Client: My target is a bacterial KTSC domain-containing protein: MEQYANLNGHSGVMRYEISEDAIEIIFNDRSTYLYNAEKPGVKAVAEMQRLARIGMGLETYIQRHVRSDYFRKIR

The starting binder is an antibody Fv: VH: EVQLVQSGAEVKKPGESLKISCKGSGYTSKNPAIGWVRQMPGKGLEWMGDIYPYFGLKYYSEKFKVQVTISADKSISTAYLQWSSLKASDTAMYYCARITRKRGHALDYWGQGTLVTVSS VL: DIVMTQTPLSLSVTPGQPASISCRSSQSLLDDGGKNKLHWYLQKPGQSPQLLIYEASNRFEGVPDRFSGSGSGTDFTLKISRVEAEDVGVYYCMQSLETPLTFGQGTKVEIK

Modelled complex:
Amino acid sequence: MEQYANLNGHSGVMRYEISEDAIEIIFNDRSTYLYNAEKPGVKAVAEMQRLARIGMGLETYIQRHVRSDYFRKIR
Amino acid sequence: EVQLVQSGAEVKKPGESLKISCKGSGYTSKNPAIGWVRQMPGKGLEWMGDIYPYFGLKYYSEKFKVQVTISADKSISTAYLQWSSLKASDTAMYYCARITRKRGHALDYWGQGTLVTVSS
Amino acid sequence: DIVMTQTPLSLSVTPGQPASISCRSSQSLLDDGGKNKLHWYLQKPGQSPQLLIYEASNRFEGVPDRFSGSGSGTDFTLKISRVEAEDVGVYYCMQSLETPLTFGQGTKVEIK
Repeated sequence: MEQYANLNGHSGVMRYEISEDAIEIIFNDRSTYLYNAEKPGVKAVAEMQRLARIGMGLETYIQRHVRSDYFRKIR
Repeated sequence: EVQLVQSGAEVKKPGESLKISCKGSGYTSKNPAIGWVRQMPGKGLEWMGDIYPYFGLKYYSEKFKVQVTISADKSISTAYLQWSSLKASDTAMYYCARITRKRGHALDYWGQGTLVTVSS
Repeated sequence: DIVMTQTPLSLSVTPGQPASISCRSSQSLLDDGGKNKLHWYLQKPGQSPQLLIYEASNRFEGVPDRFSGSGSGTDFTLKISRVEAEDVGVYYCMQSLETPLTFGQGTKVEIK
């Protein structure tokens, strides 16, 4: 698990784990979601991985382009 | 024809280590997880945790998180359940089962079970 | 953790008669897509559990149509329209909405 840099300072994303065509995200309320090539798809996951590494814009991207299209809600 | 084949029954003494296996076949997707379920003698079913063998991502029940290690070898489509030091209370039937999003993350296909007996 | 409560815990049924098993969850099992993450399993004597019903109402492959599931949110029912000898065993409900995945206590179904 990597710490999300949160360069804006206002994101609810806390941590993430990147793997091939997948990303797991832990939010500050402890909710955890898995995203992959099946849901929301390869393009969305690639953008989420890019934004996670940057540390800015990930939550906004999810809210606007992914919404509830996760592969699995962990908790 | 999805199949999950588990390693054979084990008779162990307290303090010994053990690693049991679950080999999956008959499906091509790498997205399914393999879950482990314990059934103590005469008792119900308890989810212990699951692993996505391709991704290596794994999730534990808090009850089992420090008692067992779940792992996988994706090159041979095999998941493992492992104890570093068995206790008599670990005597149980252990099932593996496949978890897919298509079935709502239900446990859709089950292994035959591995009976673990721990006694002195 | 989501608590799953089954009733009854034991059921004795005359062959050919209907049976009904209730499962209640401590919170709603509806996900963001409107799917109930509630599943039913049968464990026949000496066998592994097998999936019967997934997402409350969908029969798994090979499951006879005398088995049906219904309910939503927190209250779910498994019905067997005409119980046969091969239907004996322990029935479990299970939720997959979130980890830990949790089972009901089981309902033992016998023929009388």

Where does it sit?

Consultant: Mostly on strands and adjoining loops, including acidic Glu20, Asp21 and Glu24, hydrophobic Leu34, Phe71 and Ile74, and basic Arg72. Target residues have no prefix, while H: and L: mark the binder's heavy and light chains, each numbered sequentially. All structures and binding effects here are computed, not measured.

Client: H:Asn31 hydrogen-bonds to Glu38 and rests against Phe71, while H:Gly56 has no stable contact. Up, down or flat: how does H:p.Asn31Tyr with H:p.Gly56Lys affect predicted binding?

Consultant: Up, so this variant becomes the template, the best design so far, on which the next substitution is made and judged. H:Tyr31 lies against Glu38, H:Lys56 grazes Glu20, and H:Tyr54 and H:Phe55 gain contacts with Asp21. A better fit along this acidic stretch may explain it, but neither substitution can be credited alone.

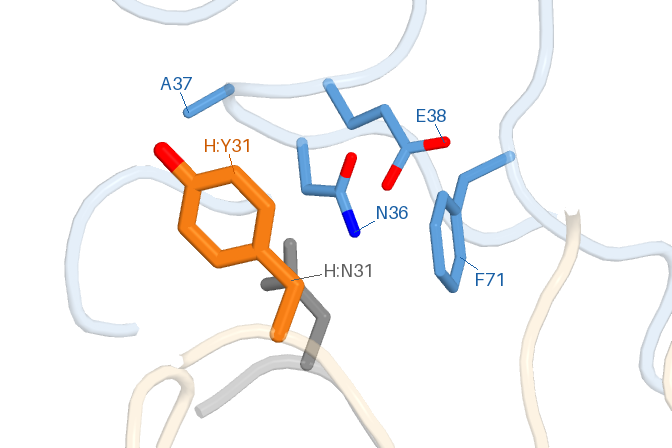
H:p.Asn31Tyr, with the old side chain gray, the new one orange, and target residues Asn36, Ala37, Glu38 and Phe71 blue. Throughout, dashed lines are the polar contacts of just the one model drawn; the text goes by what most predictions agree on, which may be fewer bonds.

Client: H:Tyr54 lies against Glu20 and Asp21, hydrogen-bonding to the latter. Is predicted binding diminished in the H:p.Tyr54Arg variant?

Consultant: Yes, diminished. Arginine only brushes Glu20, Ala37 and Glu38. A positive charge looks suited to these acids, but a flexible chain apparently cannot replace a seated ring.

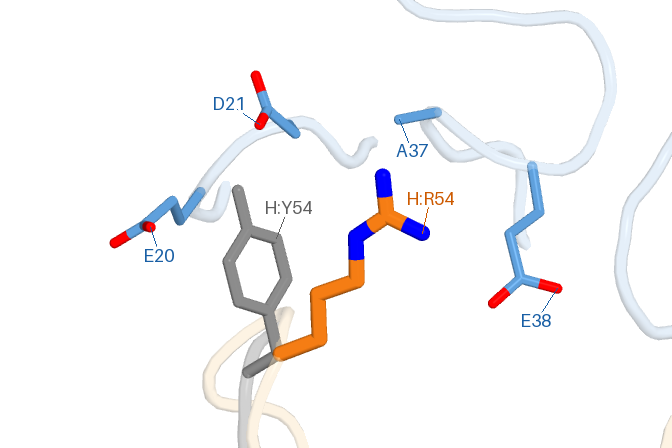
H:p.Tyr54Arg, with target residues Glu20, Asp21, Ala37 and Glu38.

Client: L:Thr99 touches Ile74, pairs with it backbone to backbone, and makes another hydrogen bond to its main chain. Does L:p.Thr99Asp reduce the modelled affinity?

Consultant: Yes, it reduces it greatly. No reliable binding arrangement emerges, so new contacts cannot explain why. Possibly a carboxylate, which cannot donate a hydrogen bond, is a poor partner for that backbone.

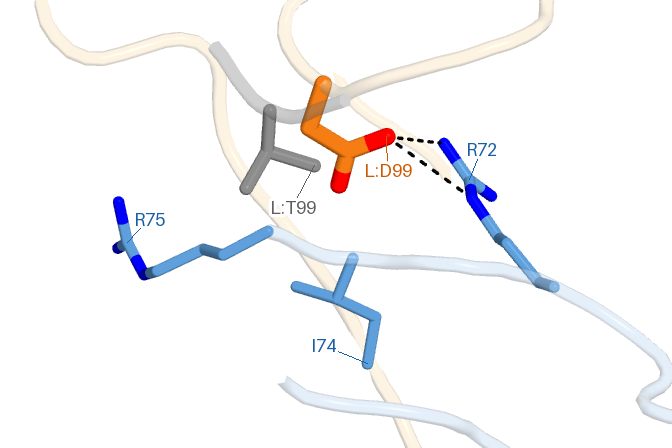
L:p.Thr99Asp, with target residues Arg72, Ile74 and Arg75.

Client: H:Tyr59 rests against Glu24 and Ile74. Does H:p.Tyr59Ser hurt predicted binding?

Consultant: Yes, it hurts badly. Serine hydrogen-bonds to Arg72, but the binder shifts, and the hydrogen bonds from H:Tyr52 to Arg72 and H:Tyr54 to Asp21 disappear. The large ring probably helps hold the whole loop in position.

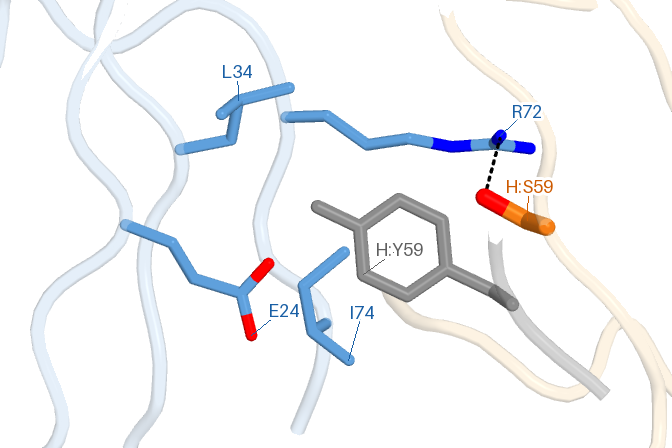
H:p.Tyr59Ser, with target residues Glu24, Leu34, Arg72 and Ile74.

Client: H:Asp50 forms a salt bridge with Arg72, and L:Asp31 skims Tyr70. What is the computed consequence of H:p.Asp50Pro with L:p.Asp31Asn?

Consultant: Decline. It is a large one, and the binder cannot be placed with confidence. Proline removes the charge facing Arg72 and may distort the backbone, making it the likelier cause, though the two effects are not separated.

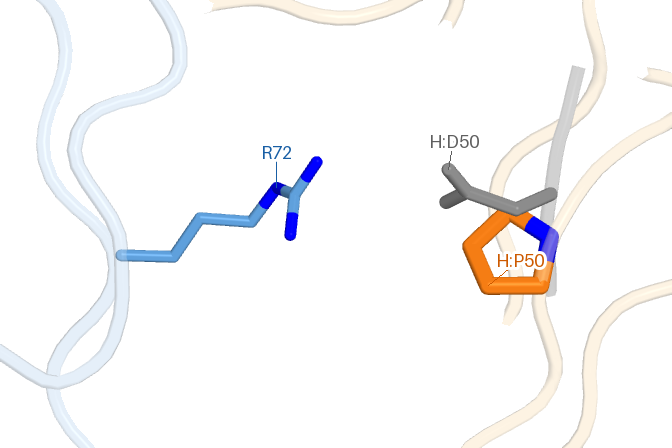
H:p.Asp50Pro, with target residue Arg72.

Client: H:Arg103 makes no lasting contact with the target. Could you check whether H:p.Arg103His gives a stronger predicted partner than the template?

Consultant: No, a roughly equivalent one, so the template stays. Histidine finds no steady contact either, which probably explains the indifference. Belonging to a binding loop does not guarantee a role at the interface.

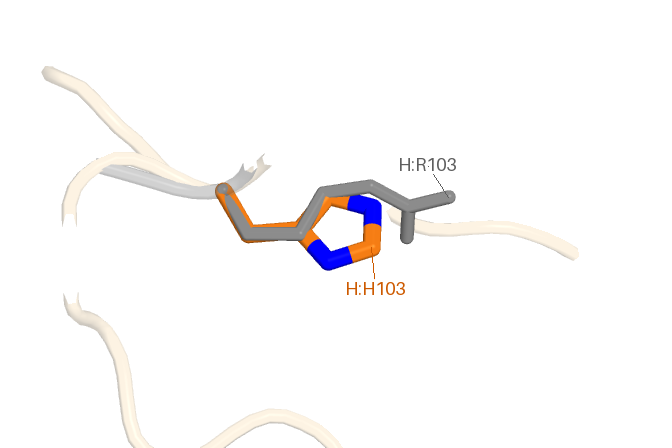
H:p.Arg103His, with no target residue near enough to draw.

Client: L:Asp32 touches Tyr70 and hydrogen-bonds to it. Does L:p.Asp32Tyr send predicted binding up or down, or leave it flat?

Consultant: Down. The new ring meets the target's Tyr33 and Tyr70, and L:Glu98 gains a salt bridge with Lys73, but the hydrogen bond is gone. That short polar link seems worth more than the added surface.

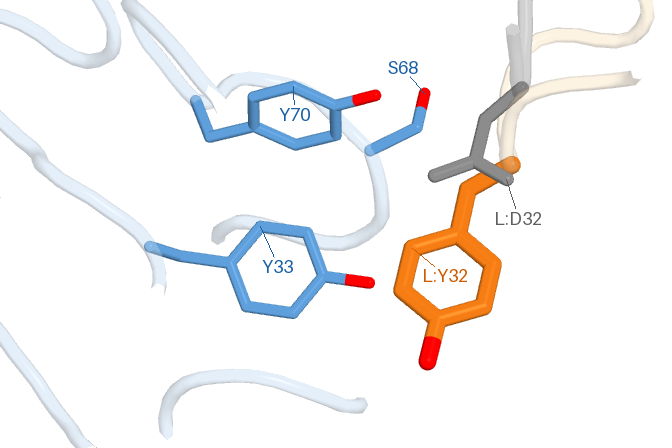
L:p.Asp32Tyr, with target residues Tyr33, Ser68 and Tyr70.

Client: Returning to H:Tyr59, which sits against Glu24 and Ile74, is modelled binding diminished by H:p.Tyr59Phe?

Consultant: Yes, diminished, though less than with serine. Phenylalanine keeps Ile74 and reaches Leu34 and Arg72 but leaves Glu24, while H:Tyr54 loses Asp21. The ring seems to do only part of the job. The missing hydroxyl may matter because it can hydrogen-bond to Glu24, as this tyrosine does in the starting design.

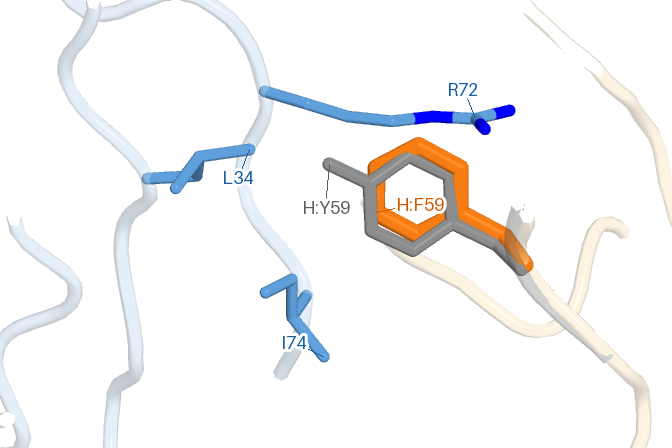
H:p.Tyr59Phe, with the old binder laid onto the new pose beside target residues Leu34, Arg72 and Ile74.

Client: H:Tyr54 engages Glu20 and Asp21, and H:Lys56 just reaches Glu20. Does H:p.Tyr54Ser with H:p.Lys56Arg reduce the expected affinity?

Consultant: Yes, it reduces it sharply. Neither new residue holds a contact, and neighbouring H:Phe55 loses both its backbone hydrogen bond to Ser19 and its contact with Asp21. Removing the ring is a plausible cause, although the arginine may contribute.

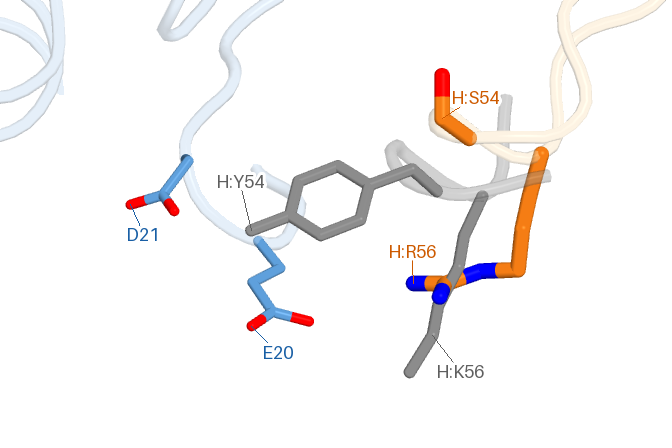
H:p.Tyr54Ser and H:p.Lys56Arg, with target residues Glu20 and Asp21.

Client: H:Arg101 lies against Phe71 and hydrogen-bonds to its backbone, but also touches Lys39, another positive charge. Does H:p.Arg101Ile hurt predicted binding?

Consultant: Yes, it hurts a great deal. Isoleucine fits against Glu38, Lys39 and Phe71, but the hydrogen bond is lost. Arginine's polar tip, which also pairs with Glu38 in the starting design, apparently outweighs any repulsion from Lys39.

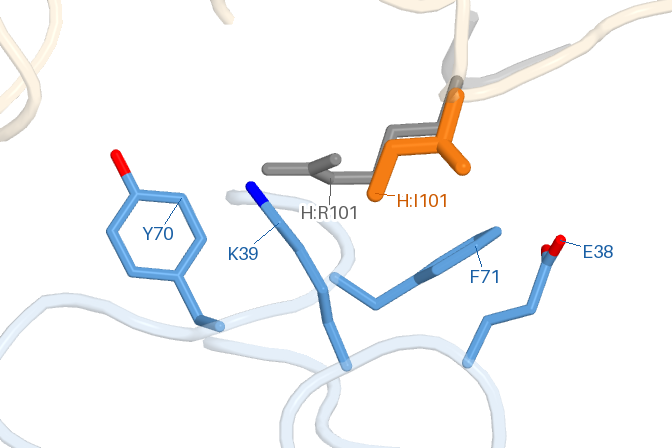
H:p.Arg101Ile, with target residues Glu38, Lys39, Tyr70 and Phe71.

Client: H:Tyr59 contacts Glu24 and Ile74, while L:Leu97 grazes Lys73. What verdict describes the predicted effect of H:p.Tyr59Asn with L:p.Leu97Ser?

Consultant: Decline. It is steep, and leaves no trustworthy structure to interpret. The result fits a need for tyrosine at H:59, but the light-chain substitution could share the blame.

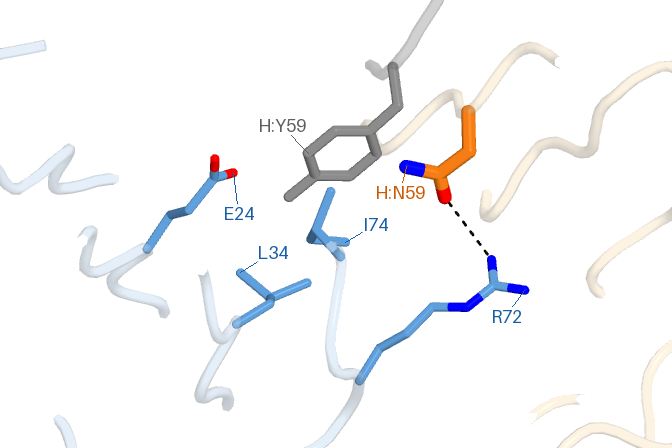
H:p.Tyr59Asn, with target residues Glu24, Leu34, Arg72 and Ile74.

Client: Could you check whether H:p.Tyr54Glu, replacing the ring against Glu20 and Asp21, is expected to make a stronger partner than the template?

Consultant: No, a much weaker one in the predictions. Glutamate makes no stable contact. It removes the ring and brings negative charge toward two acids, which may be why it fares worse than arginine.

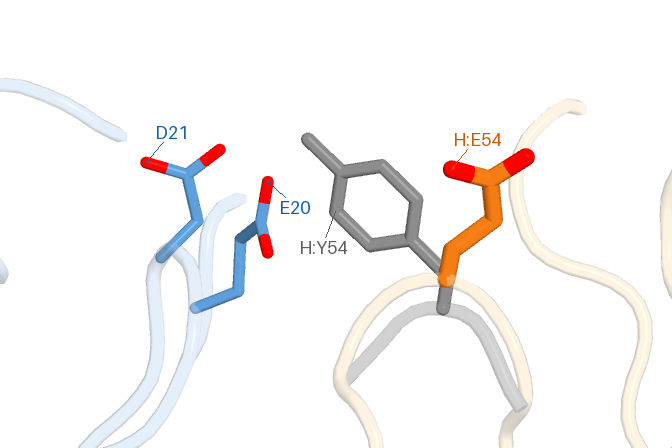
H:p.Tyr54Glu, with target residues Glu20 and Asp21.

Client: H:Tyr31 leans on Glu38. Up, down or flat: where does computed binding go with H:p.Tyr31His?

Consultant: Down. Histidine scarcely reaches Glu38, suggesting that its smaller, more polar ring covers this surface less well.

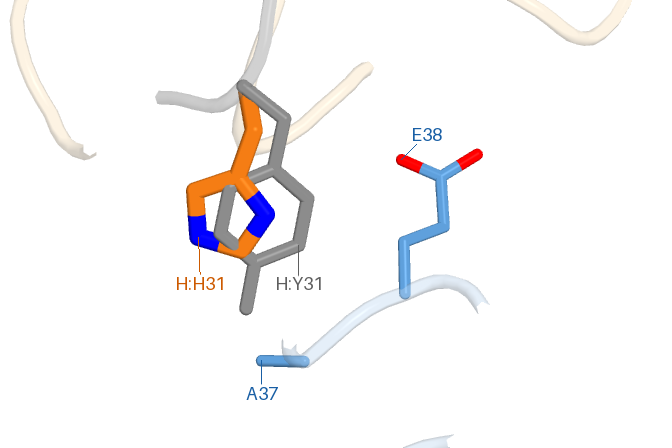
H:p.Tyr31His, with target residues Ala37 and Glu38.

Client: L:Glu98 rests against Arg75. Is predicted binding diminished in the L:p.Glu98Ile variant?

Consultant: No, it is enhanced, and this becomes the template. Isoleucine lies along Lys73, Ile74 and Arg75. Lysine and arginine have long hydrocarbon stems, so a branched hydrophobic residue may suit them better than a glutamate that forms no salt bridge in the previous template.

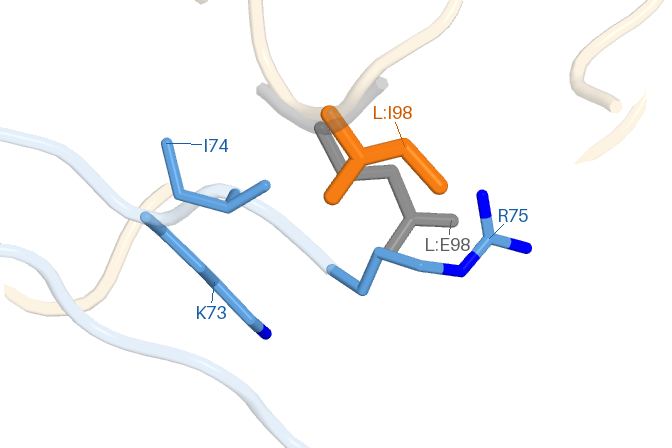
L:p.Glu98Ile, with target residues Lys73, Ile74 and Arg75.

Client: L:Thr99 now has its two hydrogen bonds to the Ile74 backbone, plus one from its own backbone to Arg75. Does L:p.Thr99Val reduce the modelled affinity?

Consultant: Yes, it reduces it. Valine touches Ile74 and keeps the backbone pairing, but loses the other two bonds, and L:Ile98 leaves Lys73. Since valine has nearly threonine's shape, the hydroxyl probably matters as a donor, something aspartate also lacks.

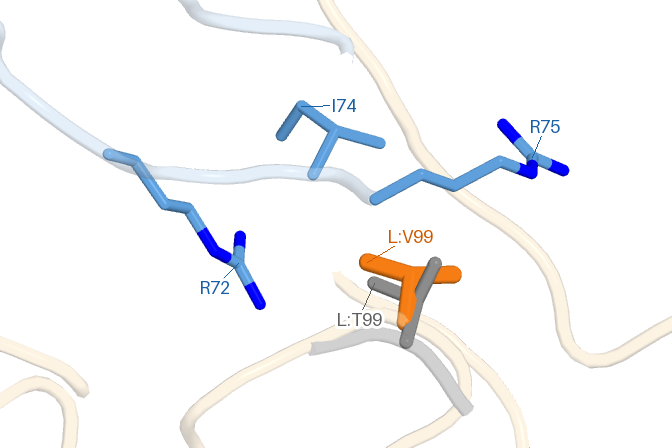
L:p.Thr99Val, with target residues Arg72, Ile74 and Arg75.

Client: In this template H:Tyr31 touches Ala37 and Glu38, and H:Asp50 pairs with Arg72. Does H:p.Tyr31His with H:p.Asp50Glu hurt predicted binding?

Consultant: Yes, it hurts severely. Histidine again only brushes Glu38, while glutamate keeps the salt bridge. Histidine alone costs less, hinting that the longer acid fits poorly, although that comparison involves an earlier template.

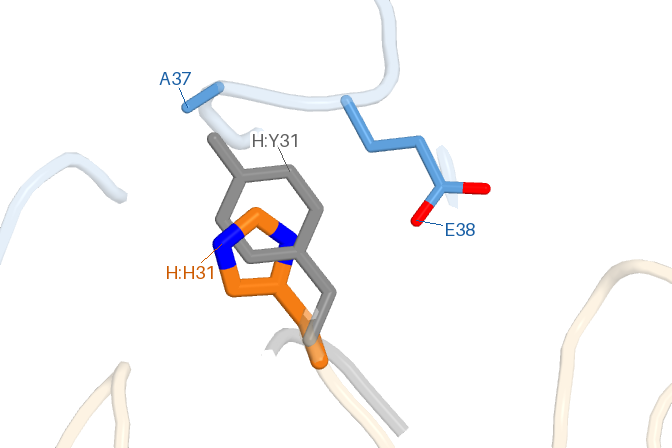
H:p.Tyr31His, with target residues Ala37 and Glu38.

Client: H:Tyr59 still sits against Glu24 and Ile74. What is the computed consequence of H:p.Tyr59Lys?

Consultant: Decline. The drop is large, and the binder's placement is too uncertain to show why. Lysine could in principle pair with Glu24, but presumably cannot replace a flat ring tipped with a hydroxyl.

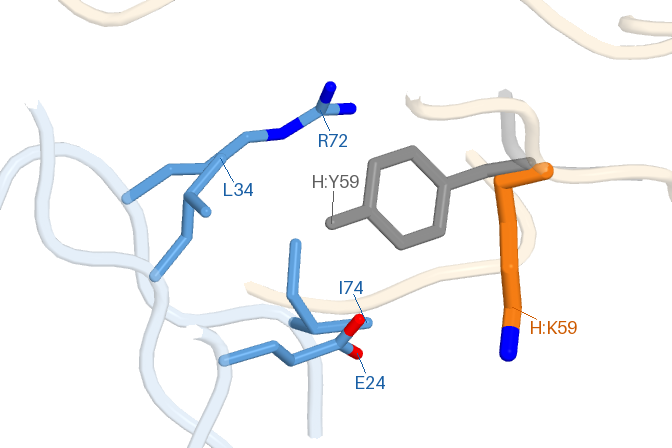
H:p.Tyr59Lys, laid onto the earlier design's pose beside target residues Glu24, Leu34, Arg72 and Ile74.

Client: H:Leu57 touches Ser19 and Leu34. Could you check whether H:p.Leu57Phe gives a stronger predicted partner than the template?

Consultant: Yes, it is predicted to be stronger, and the substitution is kept. Phenylalanine retains both contacts and adds Glu17, Ala22 and Glu24, probably covering the strand surface more fully. H:Tyr52 gains Leu34 and H:Tyr31 trades Ala37 for Asn36 and Phe71, although H:Tyr54 lets go of Asp21.

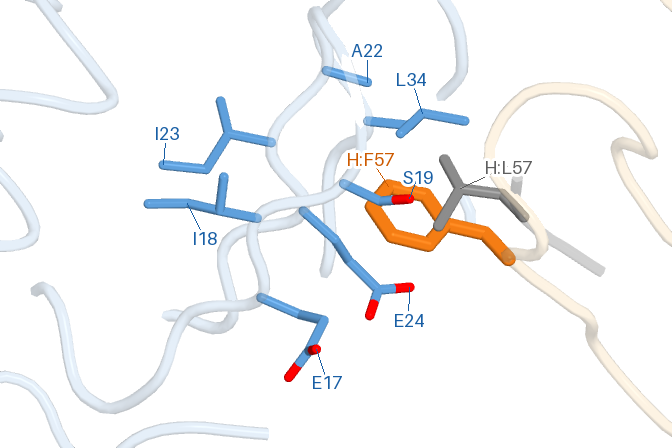
H:p.Leu57Phe, with target residues including Glu17, Ser19, Ala22, Glu24 and Leu34.

Client: Which design is best overall?

Consultant: The one carrying H:p.Asn31Tyr, H:p.Gly56Lys, H:p.Leu57Phe and L:p.Glu98Ile. It is predicted to bind far better than the start, with a confidently modelled interface. Its sequence is: VH: EVQLVQSGAEVKKPGESLKISCKGSGYTSKYPAIGWVRQMPGKGLEWMGDIYPYFKFKYYSEKFKVQVTISADKSISTAYLQWSSLKASDTAMYYCARITRKRGHALDYWGQGTLVTVSS VL: DIVMTQTPLSLSVTPGQPASISCRSSQSLLDDGGKNKLHWYLQKPGQSPQLLIYEASNRFEGVPDRFSGSGSGTDFTLKISRVEAEDVGVYYCMQSLITPLTFGQGTKVEIK

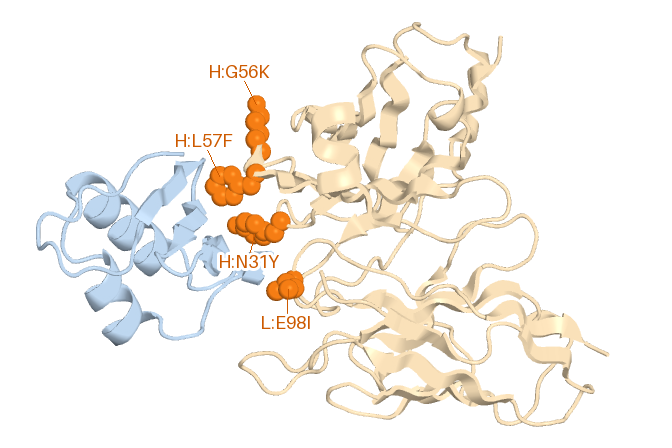
The final complex, with the target pale blue, the binder pale orange, and side chains that differ from the start as orange spheres.

Client: So what does this target want from a binder?

Consultant: The predictions favor keeping the polar contacts along Tyr70 to Ile74: aspartate at L:32 for Tyr70, arginine at H:101 for Phe71 and nearby Glu38, and threonine at L:99 for the Ile74 backbone. Aspartate at H:50 seems preferred opposite Arg72, though that rests on paired substitutions. H:Tyr52 and H:His105 also hydrogen-bond to this stretch, but no variant tests them.

Around those contacts, they favor broad packing: tyrosine at H:31, H:54 and H:59, phenylalanine at H:57 and isoleucine at L:98. They argue against shrinking those tyrosines, removing the hydroxyl at H:59 or L:99, placing an acid at H:54 or L:99, or trading a well-seated side chain for one whose charge merely looks more suitable.